A nanobody against a bacterial DUF4406 protein

A tryptophan near the target's C-terminus sits at one edge of the binding site, which takes in several strands, a helix and the N-terminal methionine. The target is a bacterial DUF4406 domain-containing protein, and the binder is a nanobody.

Target: MTVYIAGPMSDLPDSNYPAFNAVAKKLRAQGIDVRNPAENDAGSTGGTWEHYMRLGLRQLLECDEIMLLPGWRNSRGARIEHHIACELRMTVTEWSA

Starting nanobody: EVQLVESGGGLVQTGGSLRLSCTASGSLSSFNYVGWYRQVPGTQYELVAGINKIGRTKYEDSVKGRFTISRDNAKNTLYLQMNSLKPEDTGMYYCAGLRLSVIETSWGQGTQVTVSS

Predicted complex (target, then binder):
């Protein structure tokens, strides 16, 4: 089972990486395979929104489940990923903690 | 809280068959993913077969074509049909379910499968 993490990034402190990484750590501790967008180009400053979006979409298509972080409804990227996940009949889970 | 109880393990000769059952105390459909894991003592658990909420299955390569996972939501029971058993299939078999809303895995107590030569 492979889970994709989606949520707001560009509008938040540290691109919201701590929230993504905390969830990824919890999932991996349960033996779950995770695709975590915060790990794409970690430490890079040159990526465009479209670059991250393309990487994220490739990863999303590898997953069985999408996990949505708080605030995802206000993120253009997360809304696109949510929509695609729904159209592909992927299982959707909202993370609240 | 959903508890999982396995049954159907035992001793069988090479080439034989067993059917494992895993009964949930609540709704089996509350899990995003349910599966069978096995362990040889002193090793890590390995996934044998799993099935998600929408019925997509995954199998370890060594069991493909021999094992079939299925579920009966009306009986809250997960099954593993194991055919053409080999001594390498010997181990403790566990039913496990993952709930993503809390990121928690529920584990059964295990059932022993022993395949003799």
């Amino acid at each position: 089972m492979t889970v994709y993490i989606a949520g707001p990034m560009s509008d938040l402190p540290d691109s919201n990486y701590p929230a993504f990484n905390a969830v990824a750590k919890k999932l991996r501790a349960q033996g779950i395979d995770v695709r975590n967008p915060a790990e794409n180009d970690a430490g890079s400053t040159g990526g465009t929104w479209e670059h991250y979006m393309r990487l994220g979409l490739r990863q999303l298509l590898e997953c069985d489940e999408i996990m949505l972080l708080p605030g995802w409804r206000n993120s253009r990227g997360a809304r696109i990923e949510h929509h695609i996940a729904c159209e592909l009949r992927m299982t959707v889970t909202e993370w609240s903690a | 809280e959903v508890q999982l109880v396995e049954s159907g393990g035992g001793l069988v000769q090479t080439g034989g068959s067993l059917r494992l059952s895993c009964t949930a105390s609540g709704s089996l459909s509350s899990f995003n993913y349910v599966g069978w894991y096995r362990q040889v003592p002193g090793t890590q658990y390995e996934l044998v077969a799993g099935i998600n909420k929408i019925g997509r299955t995954k199998y370890e390569d060594s069991v493909k074509g021999r094992f079939t996972i299925s579920r009966d939501n009306a009986k809250n029971t997960l099954y593993l049909q194991m055919n053409s058993l080999k001594p390498e299939d010997t181990g403790m078999y566990y039913c496990a379910g993952l709930r993503l809303s809390v990121i928690e895995t529920s584990w059964g107590q295990g059932t022993q499968v022993t395949v003799s030569s």

Numbering is sequential along each chain, without an antibody scheme. All structures, and all verdicts on whether a change helps or harms binding, are computed rather than measured. Each candidate is compared with its parent, the best design so far.

The first candidate, I103L, is predicted to be strongly deleterious. In the parent, CDR3 Ile103 lies against the target's Lys26, Leu27, Met67 and Trp95, a largely nonpolar patch. Leucine keeps the volume but moves the branch point, and the complex can no longer be modelled with confidence.

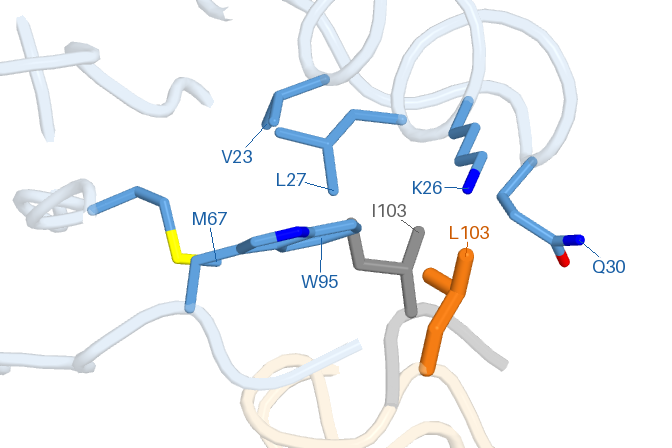
I103L beside target Lys26, Leu27, Met67 and Trp95, with the old side chain gray, the new one orange and the target's residues blue. The close-ups each come from a single predicted structure, whose polar contacts are dashed; some don't hold up in repeat predictions, and the text doesn't count them.

V102A with T105I, both in CDR3, is far inferior by the score. Val102 only grazes target Trp95, whereas Thr105 hydrogen-bonds to target Gln30 through both backbone and side chain. No reliable pose emerges. Losing the threonine hydroxyl is a plausible cause, but the two changes cannot be separated.

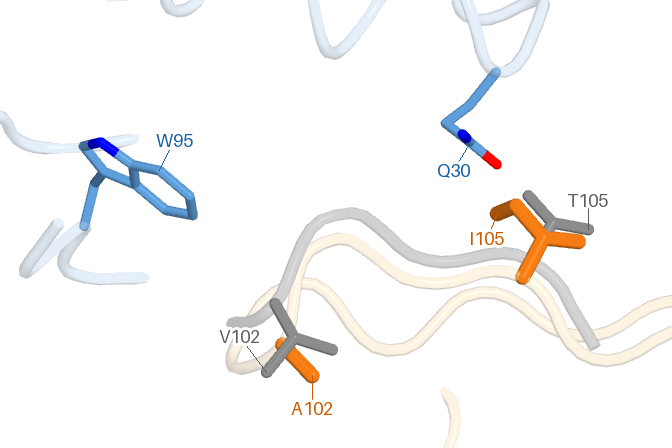
V102A and T105I laid onto the parent's pose, near target Gln30 and Trp95.

Pairing N32H with L100Y is predicted to do serious harm. CDR1 Asn32 hydrogen-bonds to target Thr93, and CDR3 Leu100 rests among target Met1, Val3, Glu65, Met67 and Thr93. Both replacements bring in rigid rings, and either could be why the placement becomes uncertain.

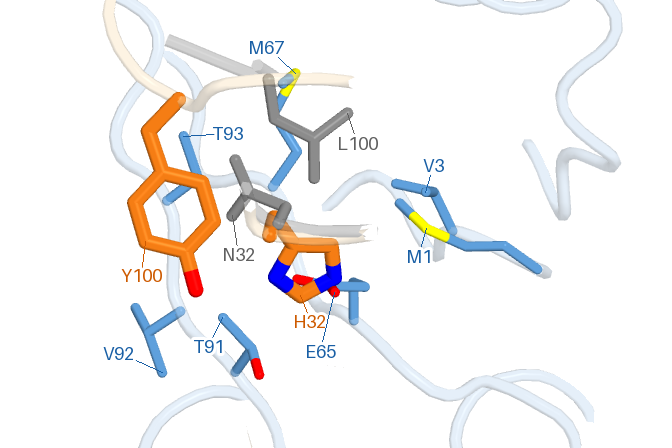
N32H and L100Y laid onto the parent's pose, with target Met1, Val3, Glu65, Met67 and Thr93.

L100F alone is far inferior by the score. Phenylalanine is hydrophobic too, yet the model finds no convincing arrangement for it. I infer that the space over target Val3 and Met67 suits leucine's shape better than a broad, flat ring.

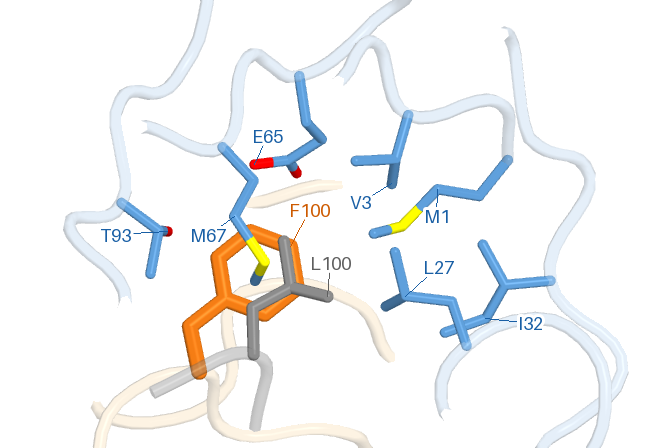
L100F laid onto the parent's pose, among target Met1, Val3, Met67 and Thr93.

In CDR1, Y33H is predicted to be neutral. Tyrosine and histidine both lean on target Met1, so a smaller ring apparently serves that contact equally well. The parent is retained.

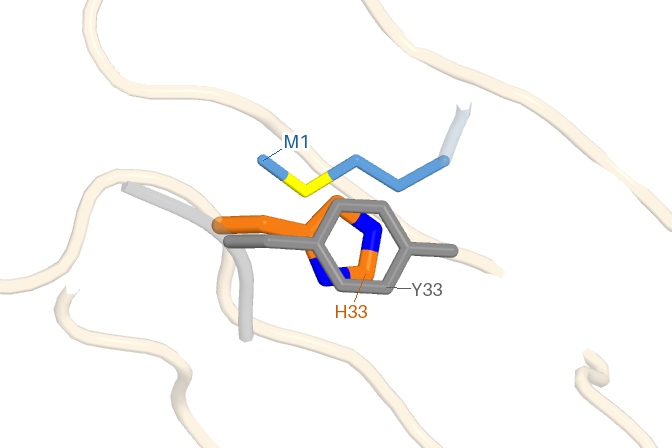
Y33H next to target Met1.

The candidate carrying L100Y and I103F is predicted to be strongly deleterious. Two aliphatic residues, which together cover the target from Met1 across Met67 to Trp95, become aromatic, and no dependable pose results. Crowding is a reasonable guess, though neither change is isolated.

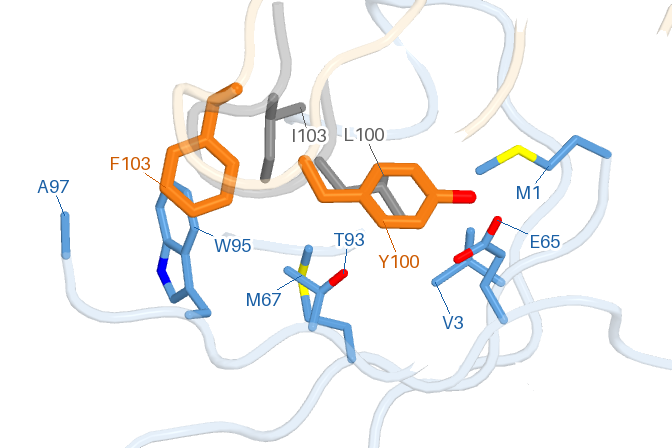
L100Y and I103F laid onto the parent's pose, with target Met1, Val3, Met67 and Trp95.

L98F, in CDR3, comes out about level by the score. Leu98 touches target Met1 and Ile32, and phenylalanine keeps both while reaching Leu27 and Gln30. There is room for a ring in this pose, but the wider contact brings no predicted gain, and Leu98 stays.

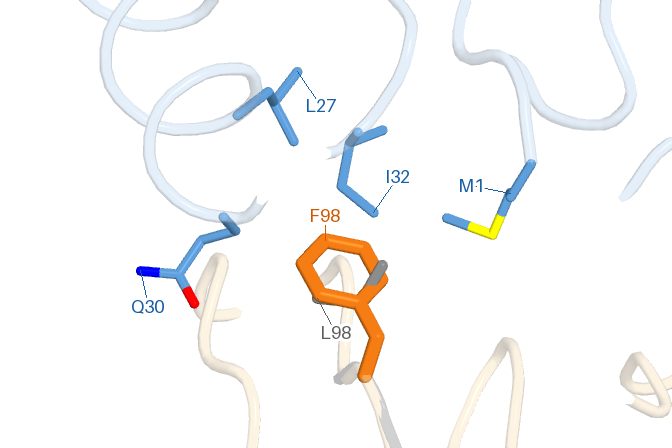
L98F with target Met1, Leu27, Gln30 and Ile32.

I103V is far inferior by the score. Valine keeps isoleucine's beta branch but is a carbon shorter, and the model loses confidence in the complex. It may be too short to fill the space between the target's helix and Trp95.

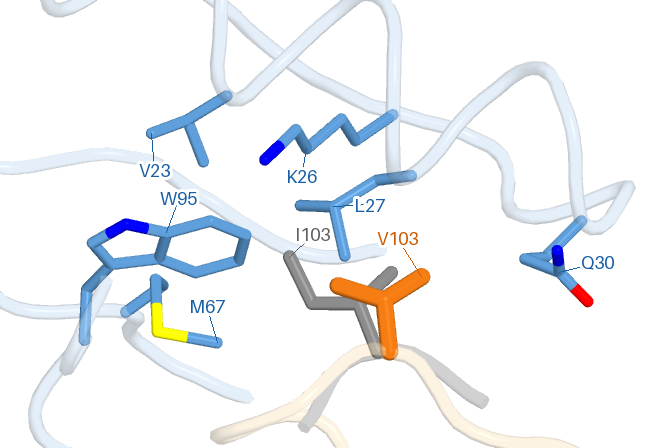
I103V facing target Lys26, Leu27, Met67 and Trp95.

Together, N32S and L98Y are predicted to be markedly deleterious, and their pose is unresolved. Serine may fall short of target Thr93, which Asn32 reaches, while tyrosine brings a hydroxyl toward nonpolar target Met1 and Ile32. Since phenylalanine was tolerated at 98, ring size alone seems an unlikely explanation.

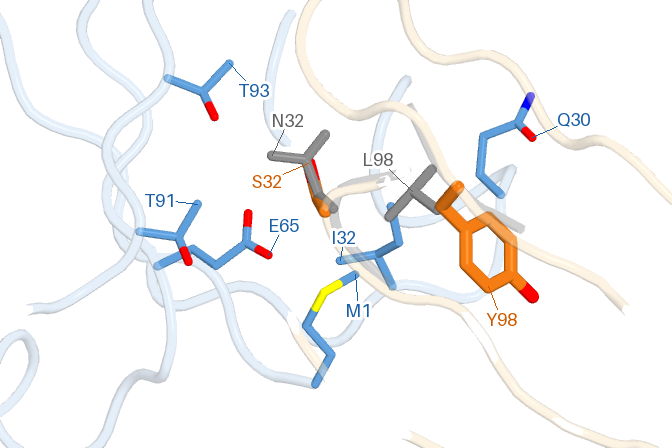
N32S and L98Y near target Met1, Gln30, Ile32 and Thr93.

I54L combined with L100F is far inferior by the score. CDR2 Ile54 merely brushes target Arg89 and Thr91, while Leu100 is central, and again the nanobody cannot be placed reliably. L100F did as much by itself, so this says little about I54L.

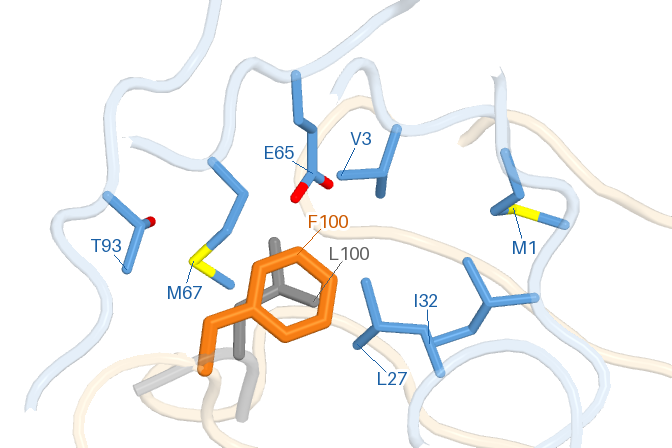
L100F among target Met1, Val3, Glu65, Met67 and Thr93.

Y33H together with I103L is predicted to be strongly beneficial, and this candidate becomes the parent. His33 keeps target Met1, adds Ile32 and hydrogen-bonds to Glu65. Leu103 keeps target Met67 and Trp95 but exchanges Lys26 and Leu27 for Val23. The nanobody's framework joins in: Tyr37 lies against target Gln30 and hydrogen-bonds to its backbone, and Leu47 meets target Gly31. Meanwhile, binder Leu98 eases off target Ile32, and binder Leu100 leaves target Met1 and Val3. Separately, one change was neutral and the other deleterious, so the gain belongs to the pair, which seems to seat the nanobody differently.

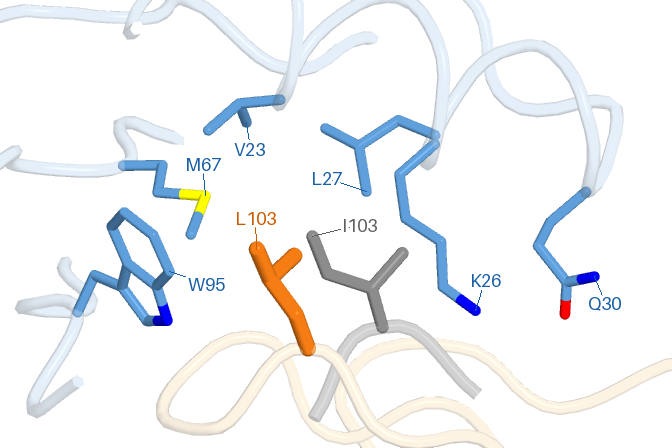
I103L with target Val23, Lys26, Leu27, Met67 and Trp95.

Against this new parent, L100V with S101T is far inferior by the score. Leu100 now rests on target Leu27 and Thr93, and Ser101 uses its backbone to hydrogen-bond with target Ser96. Both replacements are beta-branched, which could constrain the loop, and valine also shortens the reach. Without a trustworthy pose, I cannot apportion the loss.

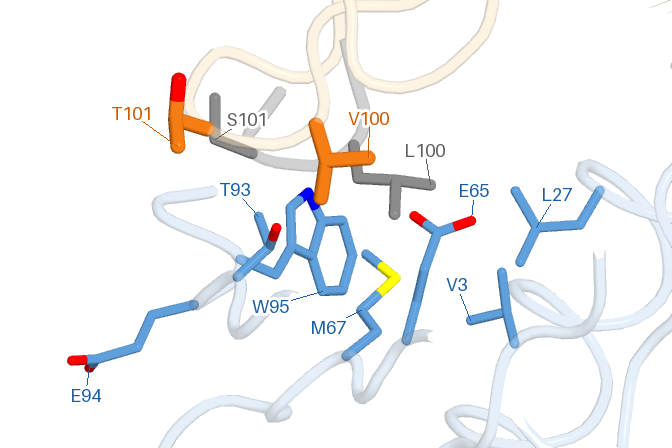
L100V and S101T laid onto the parent's pose, with target Leu27, Thr93 and Trp95.

L98F, tried in this background, is predicted to be strongly deleterious. Leu98 now makes only glancing contact with target Leu27 and Ile32, and the phenylalanine variant has no credible pose. Those light contacts do not explain the loss; perhaps the shifted interface no longer accommodates a ring that was tolerated before.

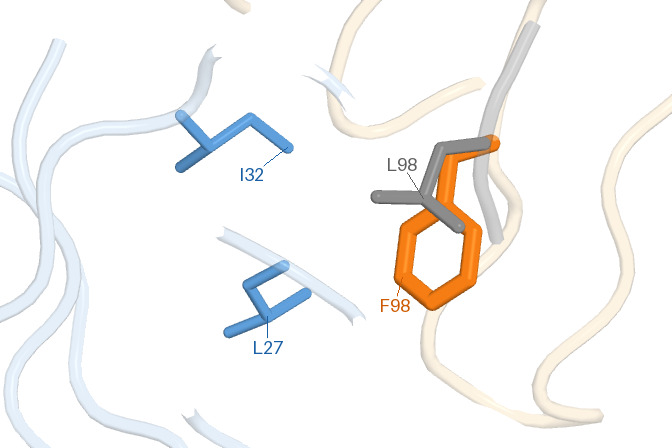
L98F laid onto the parent's pose, beside target Leu27 and Ile32.

S101V is far inferior by the score. Valine could in principle make the same backbone hydrogen bonds to target Ser96, yet the complex becomes uncertain. A branched side chain may disturb the loop geometry those bonds need, which would also fit the earlier threonine variant.

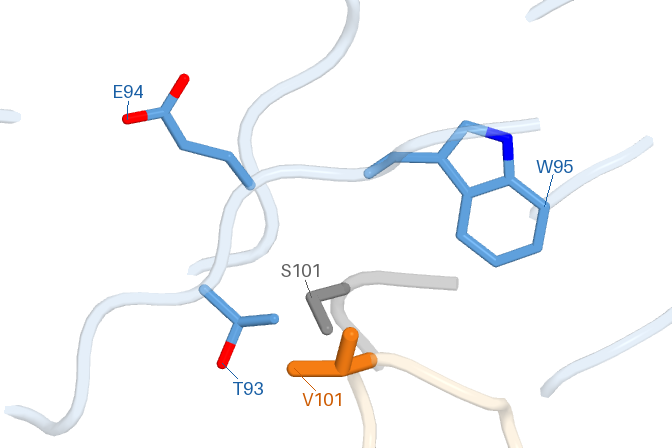
S101V alongside target Thr93, Glu94 and Trp95.

I54L on its own is predicted to be beneficial and is carried forward. Both isoleucine and leucine lie against target Asp64, but nearby binder Asn52 gains a hydrogen bond to target Glu65. Moving the branch away from the backbone may let CDR2 settle better against this acidic edge.

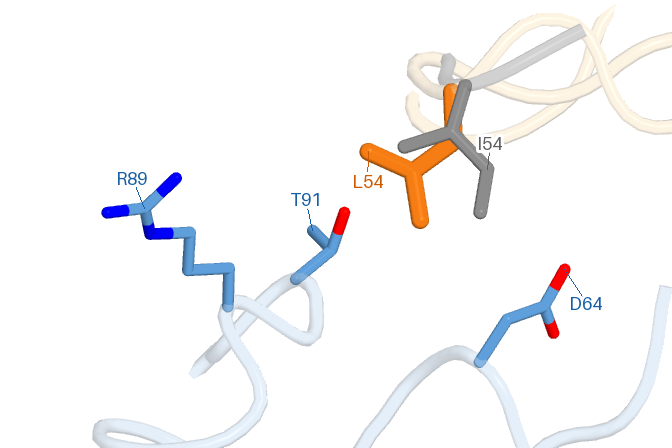
I54L near target Asp64, Arg89 and Thr91.

G50Y with L103N is far inferior by the score, and no pose can be trusted. CDR2 Gly50 lies just within reach of target Met1, where tyrosine would add considerable bulk. Leu103, by now against target Val23, Lys26 and Trp95, gives way to a polar amide poorly suited to that patch. Either could be responsible.

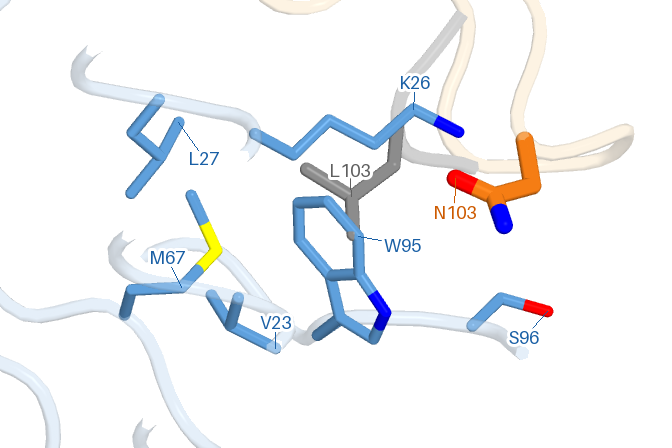
L103N facing target Val23, Lys26, Met67 and Trp95.

The reversion H33Y is predicted to be strongly deleterious. His33 contacts target Met1 and Ile32 and hydrogen-bonds to Glu65; with tyrosine there, the pose is no longer secure. Tyrosine served alongside Ile103 but has now twice fared badly alongside Leu103, suggesting that the shifted arrangement depends on the smaller, hydrogen-bonding imidazole.

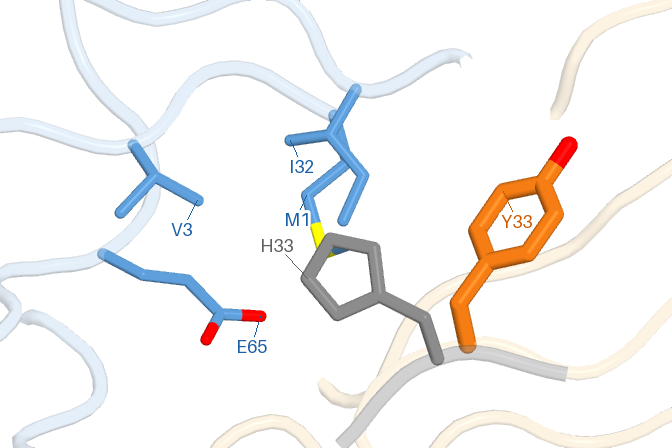
H33Y with target Met1, Val3, Ile32 and Glu65.

The best design overall carries Y33H, I54L and I103L. It is far superior to the start by the score, and its interface is predicted with confidence.

Final nanobody: EVQLVESGGGLVQTGGSLRLSCTASGSLSSFNHVGWYRQVPGTQYELVAGINKLGRTKYEDSVKGRFTISRDNAKNTLYLQMNSLKPEDTGMYYCAGLRLSVLETSWGQGTQVTVSS

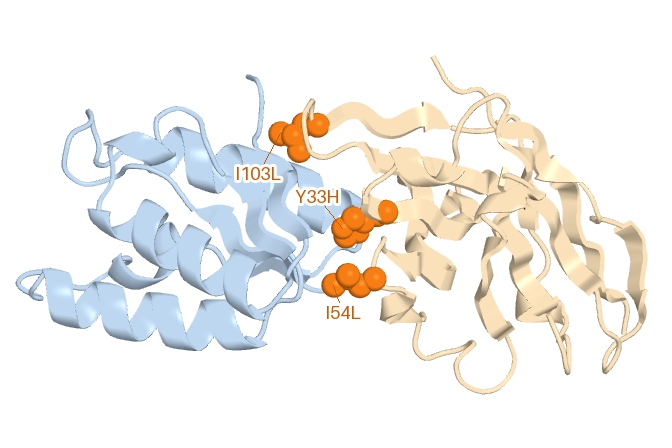
The whole final complex, with the target pale blue, the binder pale orange and the side chains that differ from the start as orange spheres.

For this target, the predictions favor medium-sized aliphatic side chains in CDR3: Leu100 over target Leu27, Met67 and Thr93, and Leu103 against target Val23, Lys26 and Trp95. Leu103 is favored only with His33, which lies against target Met1 and hydrogen-bonds to Glu65. Between the leucines, small, unbranched Ser101 pairs its backbone with target Ser96, and in CDR2 leucine is preferred at 54, beside target Asp64.

Polar contacts complete the modelled interface, though they were not tested singly. Binder Asn32 hydrogen-bonds to target Thr93, binder Tyr37 and Thr105 to target Gln30, and binder Asn52 to target Asp64 and Glu65, while binder Lys58 forms a salt bridge with target Asp33.

The predictions argue against aromatic rings at binder position 100, or at 98 once the interface has shifted, and against valine at 101 or 103 and tyrosine at 33 alongside Leu103. Above all, they favor choosing positions 33 and 103 together.